Antibody variants against flap endonuclease Xni

The starting design is an antibody Fv modelled against a mostly helical surface on the 5'-3' exonuclease domain of flap endonuclease Xni from Shewanella amazonensis.

Target sequence: ERHQLLDYIALCGDSGNKIPGIPGIGPKSASELLRTYRSLANLYHSLGTLGSRQANKLREGRDMARLSYKLAKLQTELPLHLKLSDLRVN

Starting design: VH: QVQLVQSGAEVKKPGASVKVSCKASGYTFTLHEINWMRQAPGQGLEWMGWIDAKDGSTTYADKFQGRVTFTLDTSISTAYMELSRLRSDDTAVYYCARPNSPAFSIISAYWGQGTLVTVSS VL: DVVMTQSPLSLPVTLGQPASISCRSSQSVEAEFDQYFLHWYLQKPGQSPQLLIYLLSNRASGVPDRFSGSGSGTDFTLKISRVEAEDVGVYYCMQSLQLPRTFGQGTKLEIK

Modelled complex:
Amino acid sequence: ERHQLLDYIALCGDSGNKIPGIPGIGPKSASELLRTYRSLANLYHSLGTLGSRQANKLREGRDMARLSYKLAKLQTELPLHLKLSDLRVN
Amino acid sequence: QVQLVQSGAEVKKPGASVKVSCKASGYTFTLHEINWMRQAPGQGLEWMGWIDAKDGSTTYADKFQGRVTFTLDTSISTAYMELSRLRSDDTAVYYCARPNSPAFSIISAYWGQGTLVTVSS
Amino acid sequence: DVVMTQSPLSLPVTLGQPASISCRSSQSVEAEFDQYFLHWYLQKPGQSPQLLIYLLSNRASGVPDRFSGSGSGTDFTLKISRVEAEDVGVYYCMQSLQLPRTFGQGTKLEIK
Repeated sequence: ERHQLLDYIALCGDSGNKIPGIPGIGPKSASELLRTYRSLANLYHSLGTLGSRQANKLREGRDMARLSYKLAKLQTELPLHLKLSDLRVN
Repeated sequence: QVQLVQSGAEVKKPGASVKVSCKASGYTFTLHEINWMRQAPGQGLEWMGWIDAKDGSTTYADKFQGRVTFTLDTSISTAYMELSRLRSDDTAVYYCARPNSPAFSIISAYWGQGTLVTVSS
Repeated sequence: DVVMTQSPLSLPVTLGQPASISCRSSQSVEAEFDQYFLHWYLQKPGQSPQLLIYLLSNRASGVPDRFSGSGSGTDFTLKISRVEAEDVGVYYCMQSLQLPRTFGQGTKLEIK
């Protein structure tokens, strides 16, 4: 639950907390990817199952995803304004 | 409904080979890999490897490399595992399994009923 | 190979009481993004294994919420908050980060 929230922010960012995410990956795409692949780690393990455009965005954005994950994780001591229920709905 | 149905029990002598079949139904056979595991009597599970039903590529656990062969017959949606030069410690129940989805292949979610292979002199 | 070591190997439990099963890996099974490729299976008597918990803590479809998984580092735990008769069987942890995929030796849960 909490883990999927960090994965979500790593993909699409959180502008309220200045977390960039992967360029070209928005909230809807991030939600769909996590619903299908269950985790960011598995998503990157499974890039060969994606269409080439999306796989390329994720490949090129892997360092940004790592940074965004770390930034989101460092802010776990503060309330995030995203809820896990919003992630499932999205 | 996804179903994996395996061939019946076999009794073999040391040095022989055995070929176990795994017939799939309820899904598009070429979308998912087939994993093979075994379980010796009173023992735990052991992963043997997998075959990708799309292109026939295989990965074998090092322990079985050189003795096991995975094959397919896509016309009848069936995977096969052949183990050669059998020893008494190859006595086990052999399972085929399919992952949950192509996107989530790191776990086996659908299992065959198992095939007992007994190796005795 | 990553060796998965379970304890206890035999676990008699009184119906309605909690149960806890430990699994330890000989090497890290943690992928990127703090994700453990660590899973739990239940093999009921006379049946094939069935998936219980995936990616450390996620319940598979149809698994009751009395089952939970947790852990960090190389130490992992499956908990059953209130054991029911249908929970009898052998529990296996499994890692899928490294090849070969490897299982623990199993924990046989029985009702005393």

Antibody residues are labelled heavy or light and numbered sequentially along each chain. All structures and effects of sequence changes are computed, not measured.

In CDR-L1, light Phe33 nestles among target Leu40, Ala41, Tyr44, Ala65, Arg66 and Tyr69. Salt bridges flank it, from light Glu32 to target Arg62 and Arg66, and from light Asp34 to target Lys73. Light Gln35 and Phe37 both meet target Ala41. Heavy Ala103 and Phe104 in CDR-H3 cover target Thr36, Tyr37, Arg38 and Asn42, while light Tyr54 reaches target Arg38 from the framework. This design is the first running best.

1. With light phenylalanine 33 to threonine, does the antibody become less sticky toward the target?

Result: Yes, it is predicted to be far less sticky. The phenylalanine lies against a largely nonpolar patch, with backbone hydrogen bonds to target His3 and Tyr69. With threonine, the antibody cannot be placed reliably, probably because a small polar side chain cannot cover that patch.

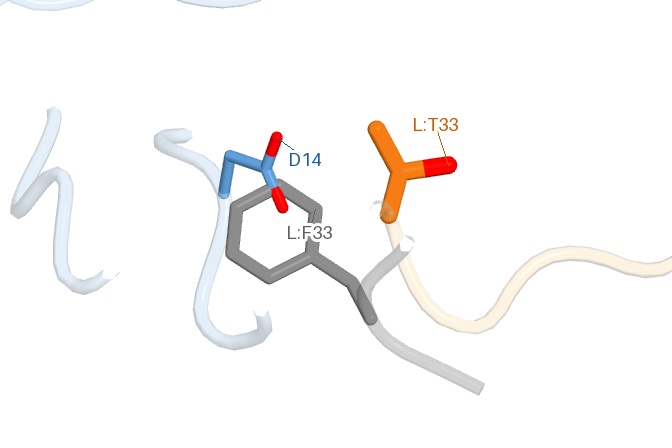
Light phenylalanine 33 to threonine, with the old binder overlaid on the new pose, the old side chain gray, the new one orange and target Asp14 blue. Throughout, dashed lines are the polar contacts of just the one model drawn; the discussion ignores those that don't recur across predictions.

2. Is the antibody a worse binder than the running best after light aspartate 34 to tyrosine?

Result: Yes, its predicted binding is far worse. Aspartate pairs with target Lys73 and hydrogen-bonds to target Tyr69, whereas the variant finds no dependable binding arrangement. The ring may be too bulky for this polar site.

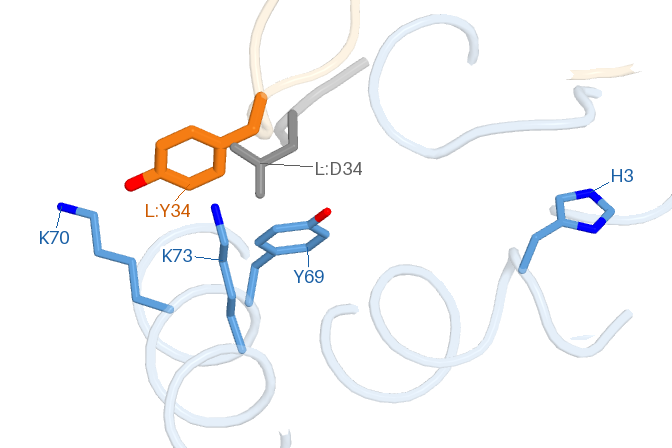
Light aspartate 34 to tyrosine, with target His3, Tyr69, Lys70 and Lys73.

3. If the running best acquires light glutamine 35 to asparagine and light tyrosine 54 to glutamate, which way does binding move?

Result: Sharply downward, by prediction. The glutamine hydrogen-bonds to target His3 and the tyrosine to target Arg38. With both replaced, the antibody's placement becomes uncertain, and neither replacement can be blamed alone.

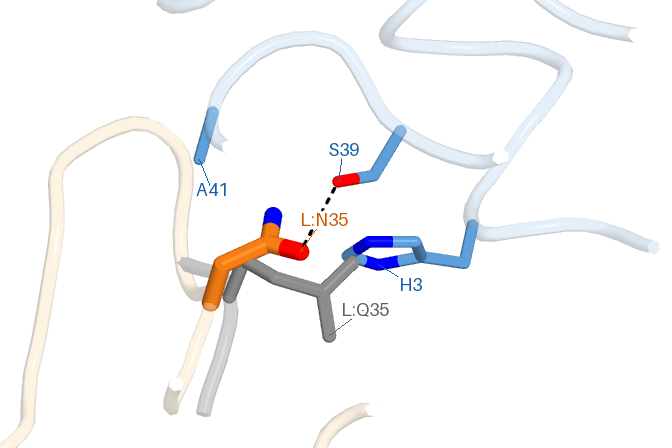
Light glutamine 35 to asparagine, with target His3, Ser39 and Ala41.

4. How does the light glutamine 98 to glutamate variant compare with the running best in affinity?

Result: Its computed affinity is a close match. Neither side chain at this CDR-L3 position keeps contact with the target, which may explain the tolerance, although heavy Phe104 and light Tyr54 stop resting against target Arg38. The starting design remains the running best.

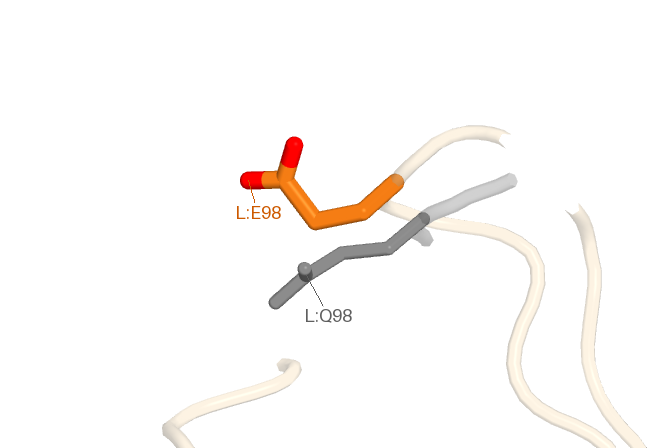
Light glutamine 98 to glutamate, with no target residue near enough to draw.

5. Is the light alanine 31 to tyrosine variant a stronger or weaker binder than the running best?

Result: Much weaker, as modelled. This CDR-L1 alanine only grazes target Ala41, yet the variant yields no trustworthy complex. A large ring plausibly crowds the target or distorts the loop.

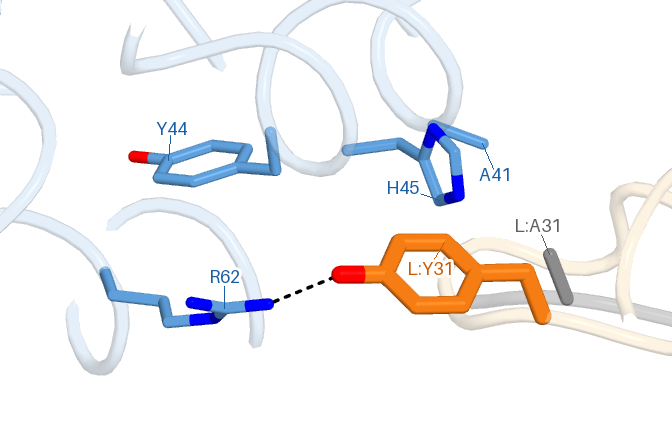
Light alanine 31 to tyrosine, with target Ala41, Tyr44, His45 and Arg62.

6. Does light aspartate 34 to asparagine strengthen binding?

Result: No, predicted binding stays about the same, and the aspartate is retained. Asparagine keeps the contacts with target Tyr69 and trades the salt bridge to target Lys73 for a hydrogen bond. Among other shifts, light Asn58 takes over from light Tyr54 at target Arg38. Taken with variant 2, this suggests that compact shape and polarity matter more here than charge.

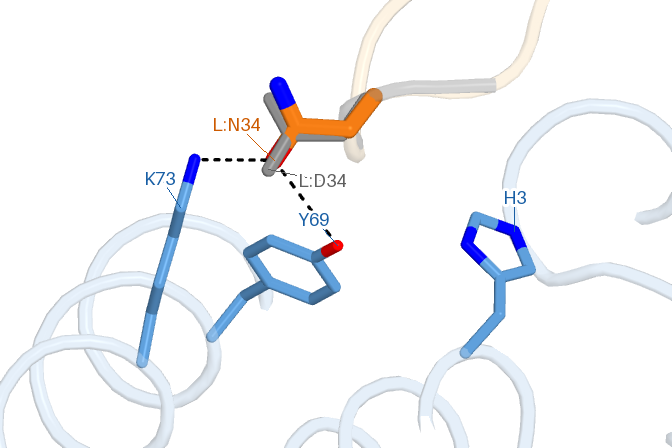
Light aspartate 34 to asparagine, with target His3, Tyr69 and Lys73.

7. With heavy asparagine 100 to glutamate, does the antibody become less sticky?

Result: No, it is predicted to become stickier. This CDR-H3 asparagine merely brushes target Arg38, while glutamate forms a salt bridge with it. The charge pairing apparently outweighs the loss of light Tyr54's packing against the same arginine. This variant becomes the running best.

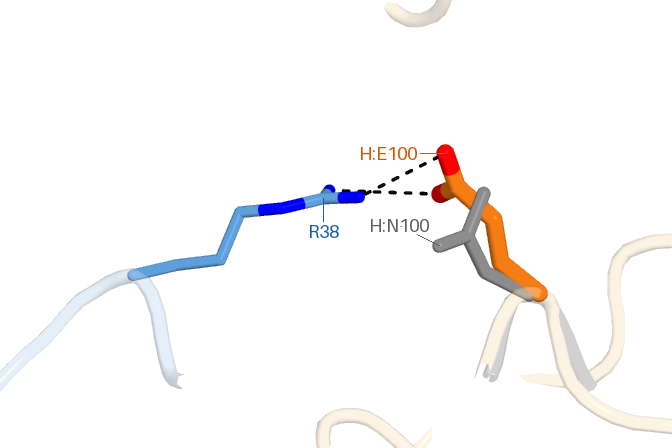
Heavy asparagine 100 to glutamate, with target Arg38.

8. Is the antibody a worse binder after heavy glutamate 100 to aspartate?

Result: No, it is expected to bind about as well. The shorter acid still makes the salt bridge to target Arg38, so charge seems to count for more than length. Glutamate stays.

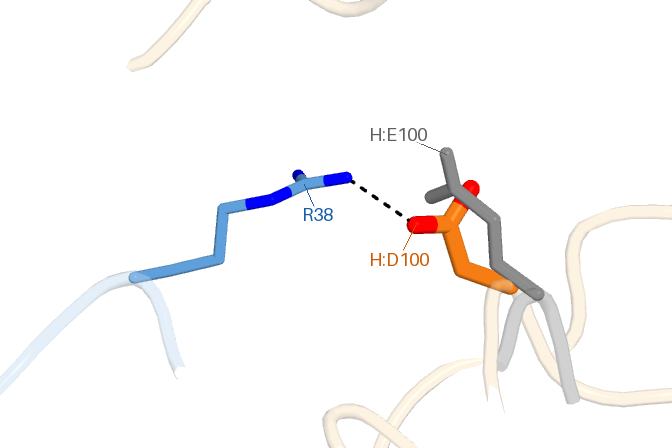
Heavy glutamate 100 to aspartate, with target Arg38.

9. If the running best acquires heavy phenylalanine 104 to methionine and light glutamine 35 to threonine, which way does binding move?

Result: Upward, by prediction. Methionine lies against target Tyr37 and Arg38, where phenylalanine meets target Arg38 and Asn42. Threonine keeps contact with target Ala41, gives up target Ser39 and hydrogen-bonds to target His3. Heavy Ile106 also gains contact with target Asn42, and light Tyr54 settles back onto target Arg38. Flexible methionine and compact threonine may allow a closer fit, but the credit cannot be divided. Both are carried forward.

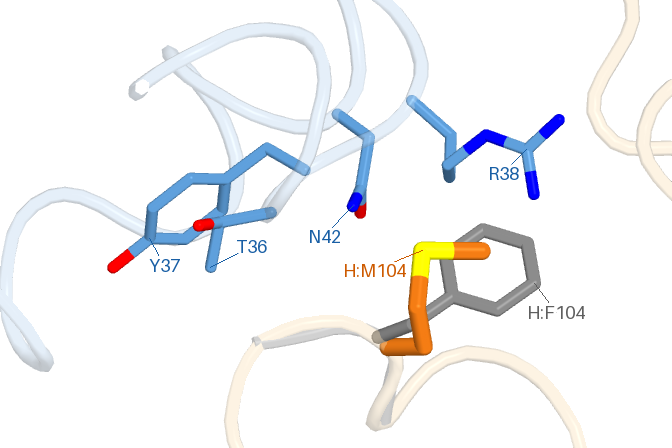
Heavy phenylalanine 104 to methionine, with target Thr36, Tyr37, Arg38 and Asn42.

10. How does the heavy alanine 103 to tyrosine variant compare with the running best in affinity?

Result: Its computed affinity falls short. Tyrosine preserves alanine's contacts with target Thr36, Tyr37 and Asn42 and reaches target Thr49. However, heavy Met104 loses target Tyr37, and light Thr35 loses its hydrogen bond to target His3. The added bulk seems to unsettle the fit elsewhere.

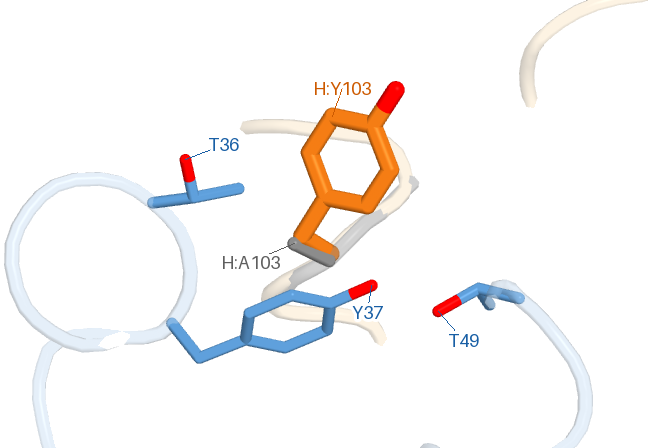
Heavy alanine 103 to tyrosine, with target Thr36, Tyr37 and Thr49.

11. Is the variant with heavy methionine 104 to phenylalanine and heavy isoleucine 106 to proline a stronger or weaker binder?

Result: Far weaker, as modelled. Phenylalanine keeps methionine's partners, but isoleucine's packing against target Asn42 and His45 gives way to proline's glancing contact with target Asn42 and Ser46. New heavy-chain contacts at target Ser46, Gly48 and Thr49 suggest a shifted fit. Rigid proline may reshape CDR-H3, though it is not tested alone.

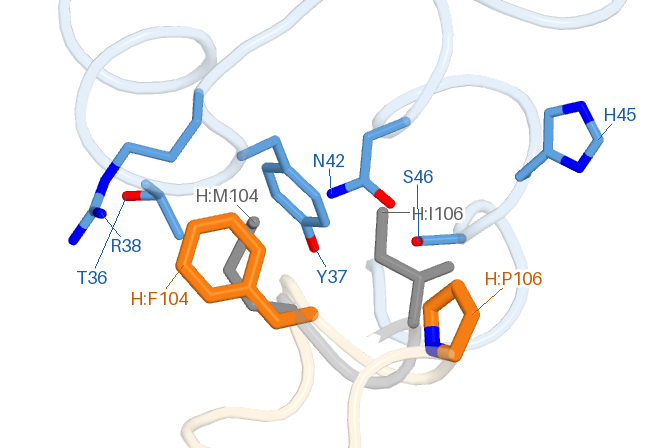
Heavy methionine 104 to phenylalanine and isoleucine 106 to proline, with target Tyr37, Arg38, Asn42, His45 and Ser46.

12. Does heavy glutamate 33 to lysine strengthen binding?

Result: Yes, predicted binding strengthens slightly, and this variant becomes the running best. Neither residue at this CDR-H1 position touches the target consistently, and light Asp34 loses a backbone hydrogen bond to target His3. The contacts do not explain the gain.

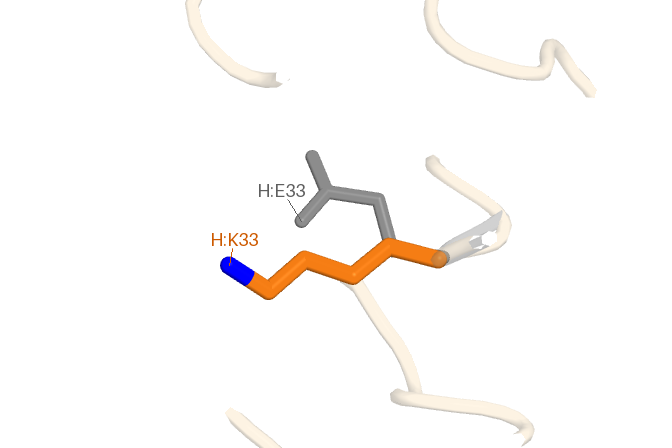
Heavy glutamate 33 to lysine, with no target residue near enough to draw.

13. With heavy alanine 103 to lysine, does the antibody become less sticky?

Result: Yes, slightly less sticky in the prediction. Lysine adds a hydrogen bond to target Tyr37 but loses alanine's contact with target Thr36, and light Tyr54 no longer rests on target Arg38. As in variant 10, the smaller residue appears to fit better.

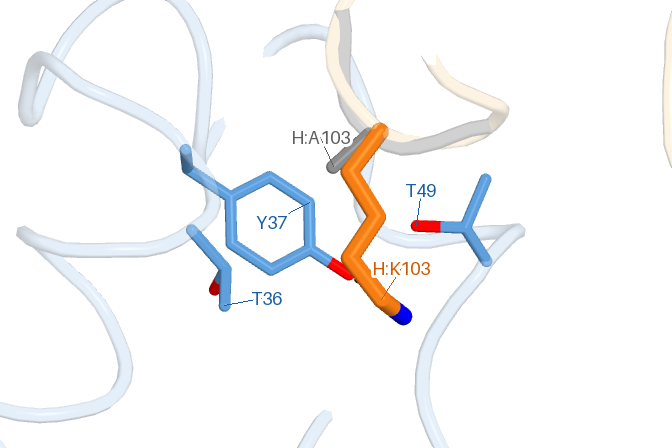
Heavy alanine 103 to lysine, with target Thr36, Tyr37 and Thr49.

14. Is the antibody a worse binder after light glutamate 32 to tyrosine?

Result: Yes, it is expected to bind worse. The ring touches target Ala41, Tyr44, His45 and Arg62, and its residue hydrogen-bonds to that histidine, but the salt bridges to target Arg62 and Arg66 disappear. Light Asp34 also loses its hydrogen bond to target Tyr69. Extra packing seems a poor exchange for charge pairing.

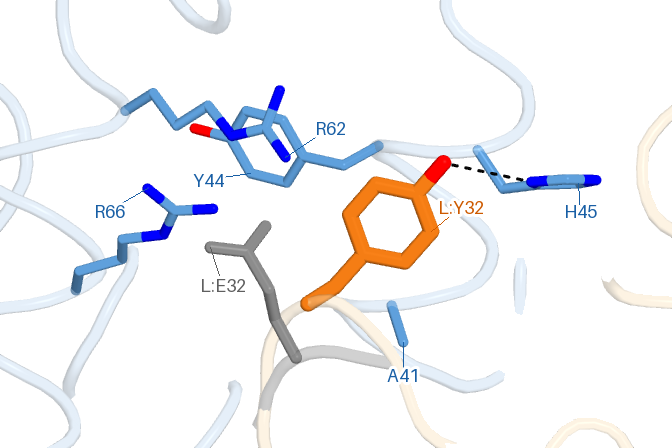
Light glutamate 32 to tyrosine, with target Ala41, Tyr44, His45, Arg62 and Arg66.

15. If the running best acquires light threonine 35 to aspartate, which way does binding move?

Result: Downward, by prediction. Aspartate keeps the contact with target Ala41 and adds a hydrogen bond to target Ser39, so contacts alone do not account for the drop. Partly burying a charge without a positive partner may cost more than that bond returns.

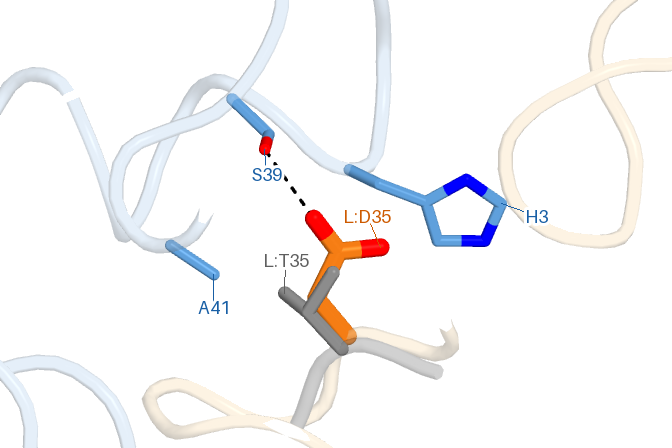
Light threonine 35 to aspartate, with target His3, Ser39 and Ala41.

The overall best is variant 12, which carries heavy Lys33, Glu100 and Met104 together with light Thr35. Its interface is modelled with confidence, and it is predicted to bind far better than the start.

Final design: VH: QVQLVQSGAEVKKPGASVKVSCKASGYTFTLHKINWMRQAPGQGLEWMGWIDAKDGSTTYADKFQGRVTFTLDTSISTAYMELSRLRSDDTAVYYCARPESPAMSIISAYWGQGTLVTVSS VL: DVVMTQSPLSLPVTLGQPASISCRSSQSVEAEFDTYFLHWYLQKPGQSPQLLIYLLSNRASGVPDRFSGSGSGTDFTLKISRVEAEDVGVYYCMQSLQLPRTFGQGTKLEIK

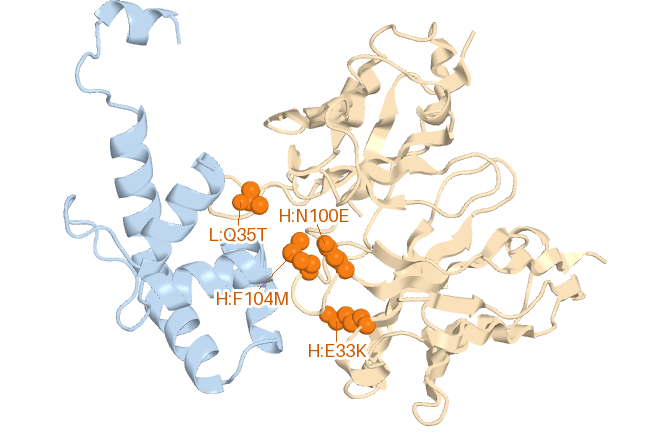
The whole final complex, with the target pale blue, the antibody pale orange and side chains that differ from the start as orange spheres.

The predictions favor an interface carried by CDR-L1 and CDR-H3. On the light chain, they favor a large hydrophobic ring at 33, an acid at 32 facing target Arg62 and Arg66, a compact polar residue at 34 beside target Tyr69 and Lys73, and an uncharged residue such as threonine at 35. On the heavy chain, they favor an acid at 100 for target Arg38 and a small residue at 103. Heavy Met104, heavy Ile106 and light Tyr54 complete the surface, though they are tested only in paired replacements.

The changes to avoid are bulky rings at light 31, 32 or 34, a small polar residue at light 33, an acid at light 35, large side chains at heavy 103 and, probably, proline at heavy 106.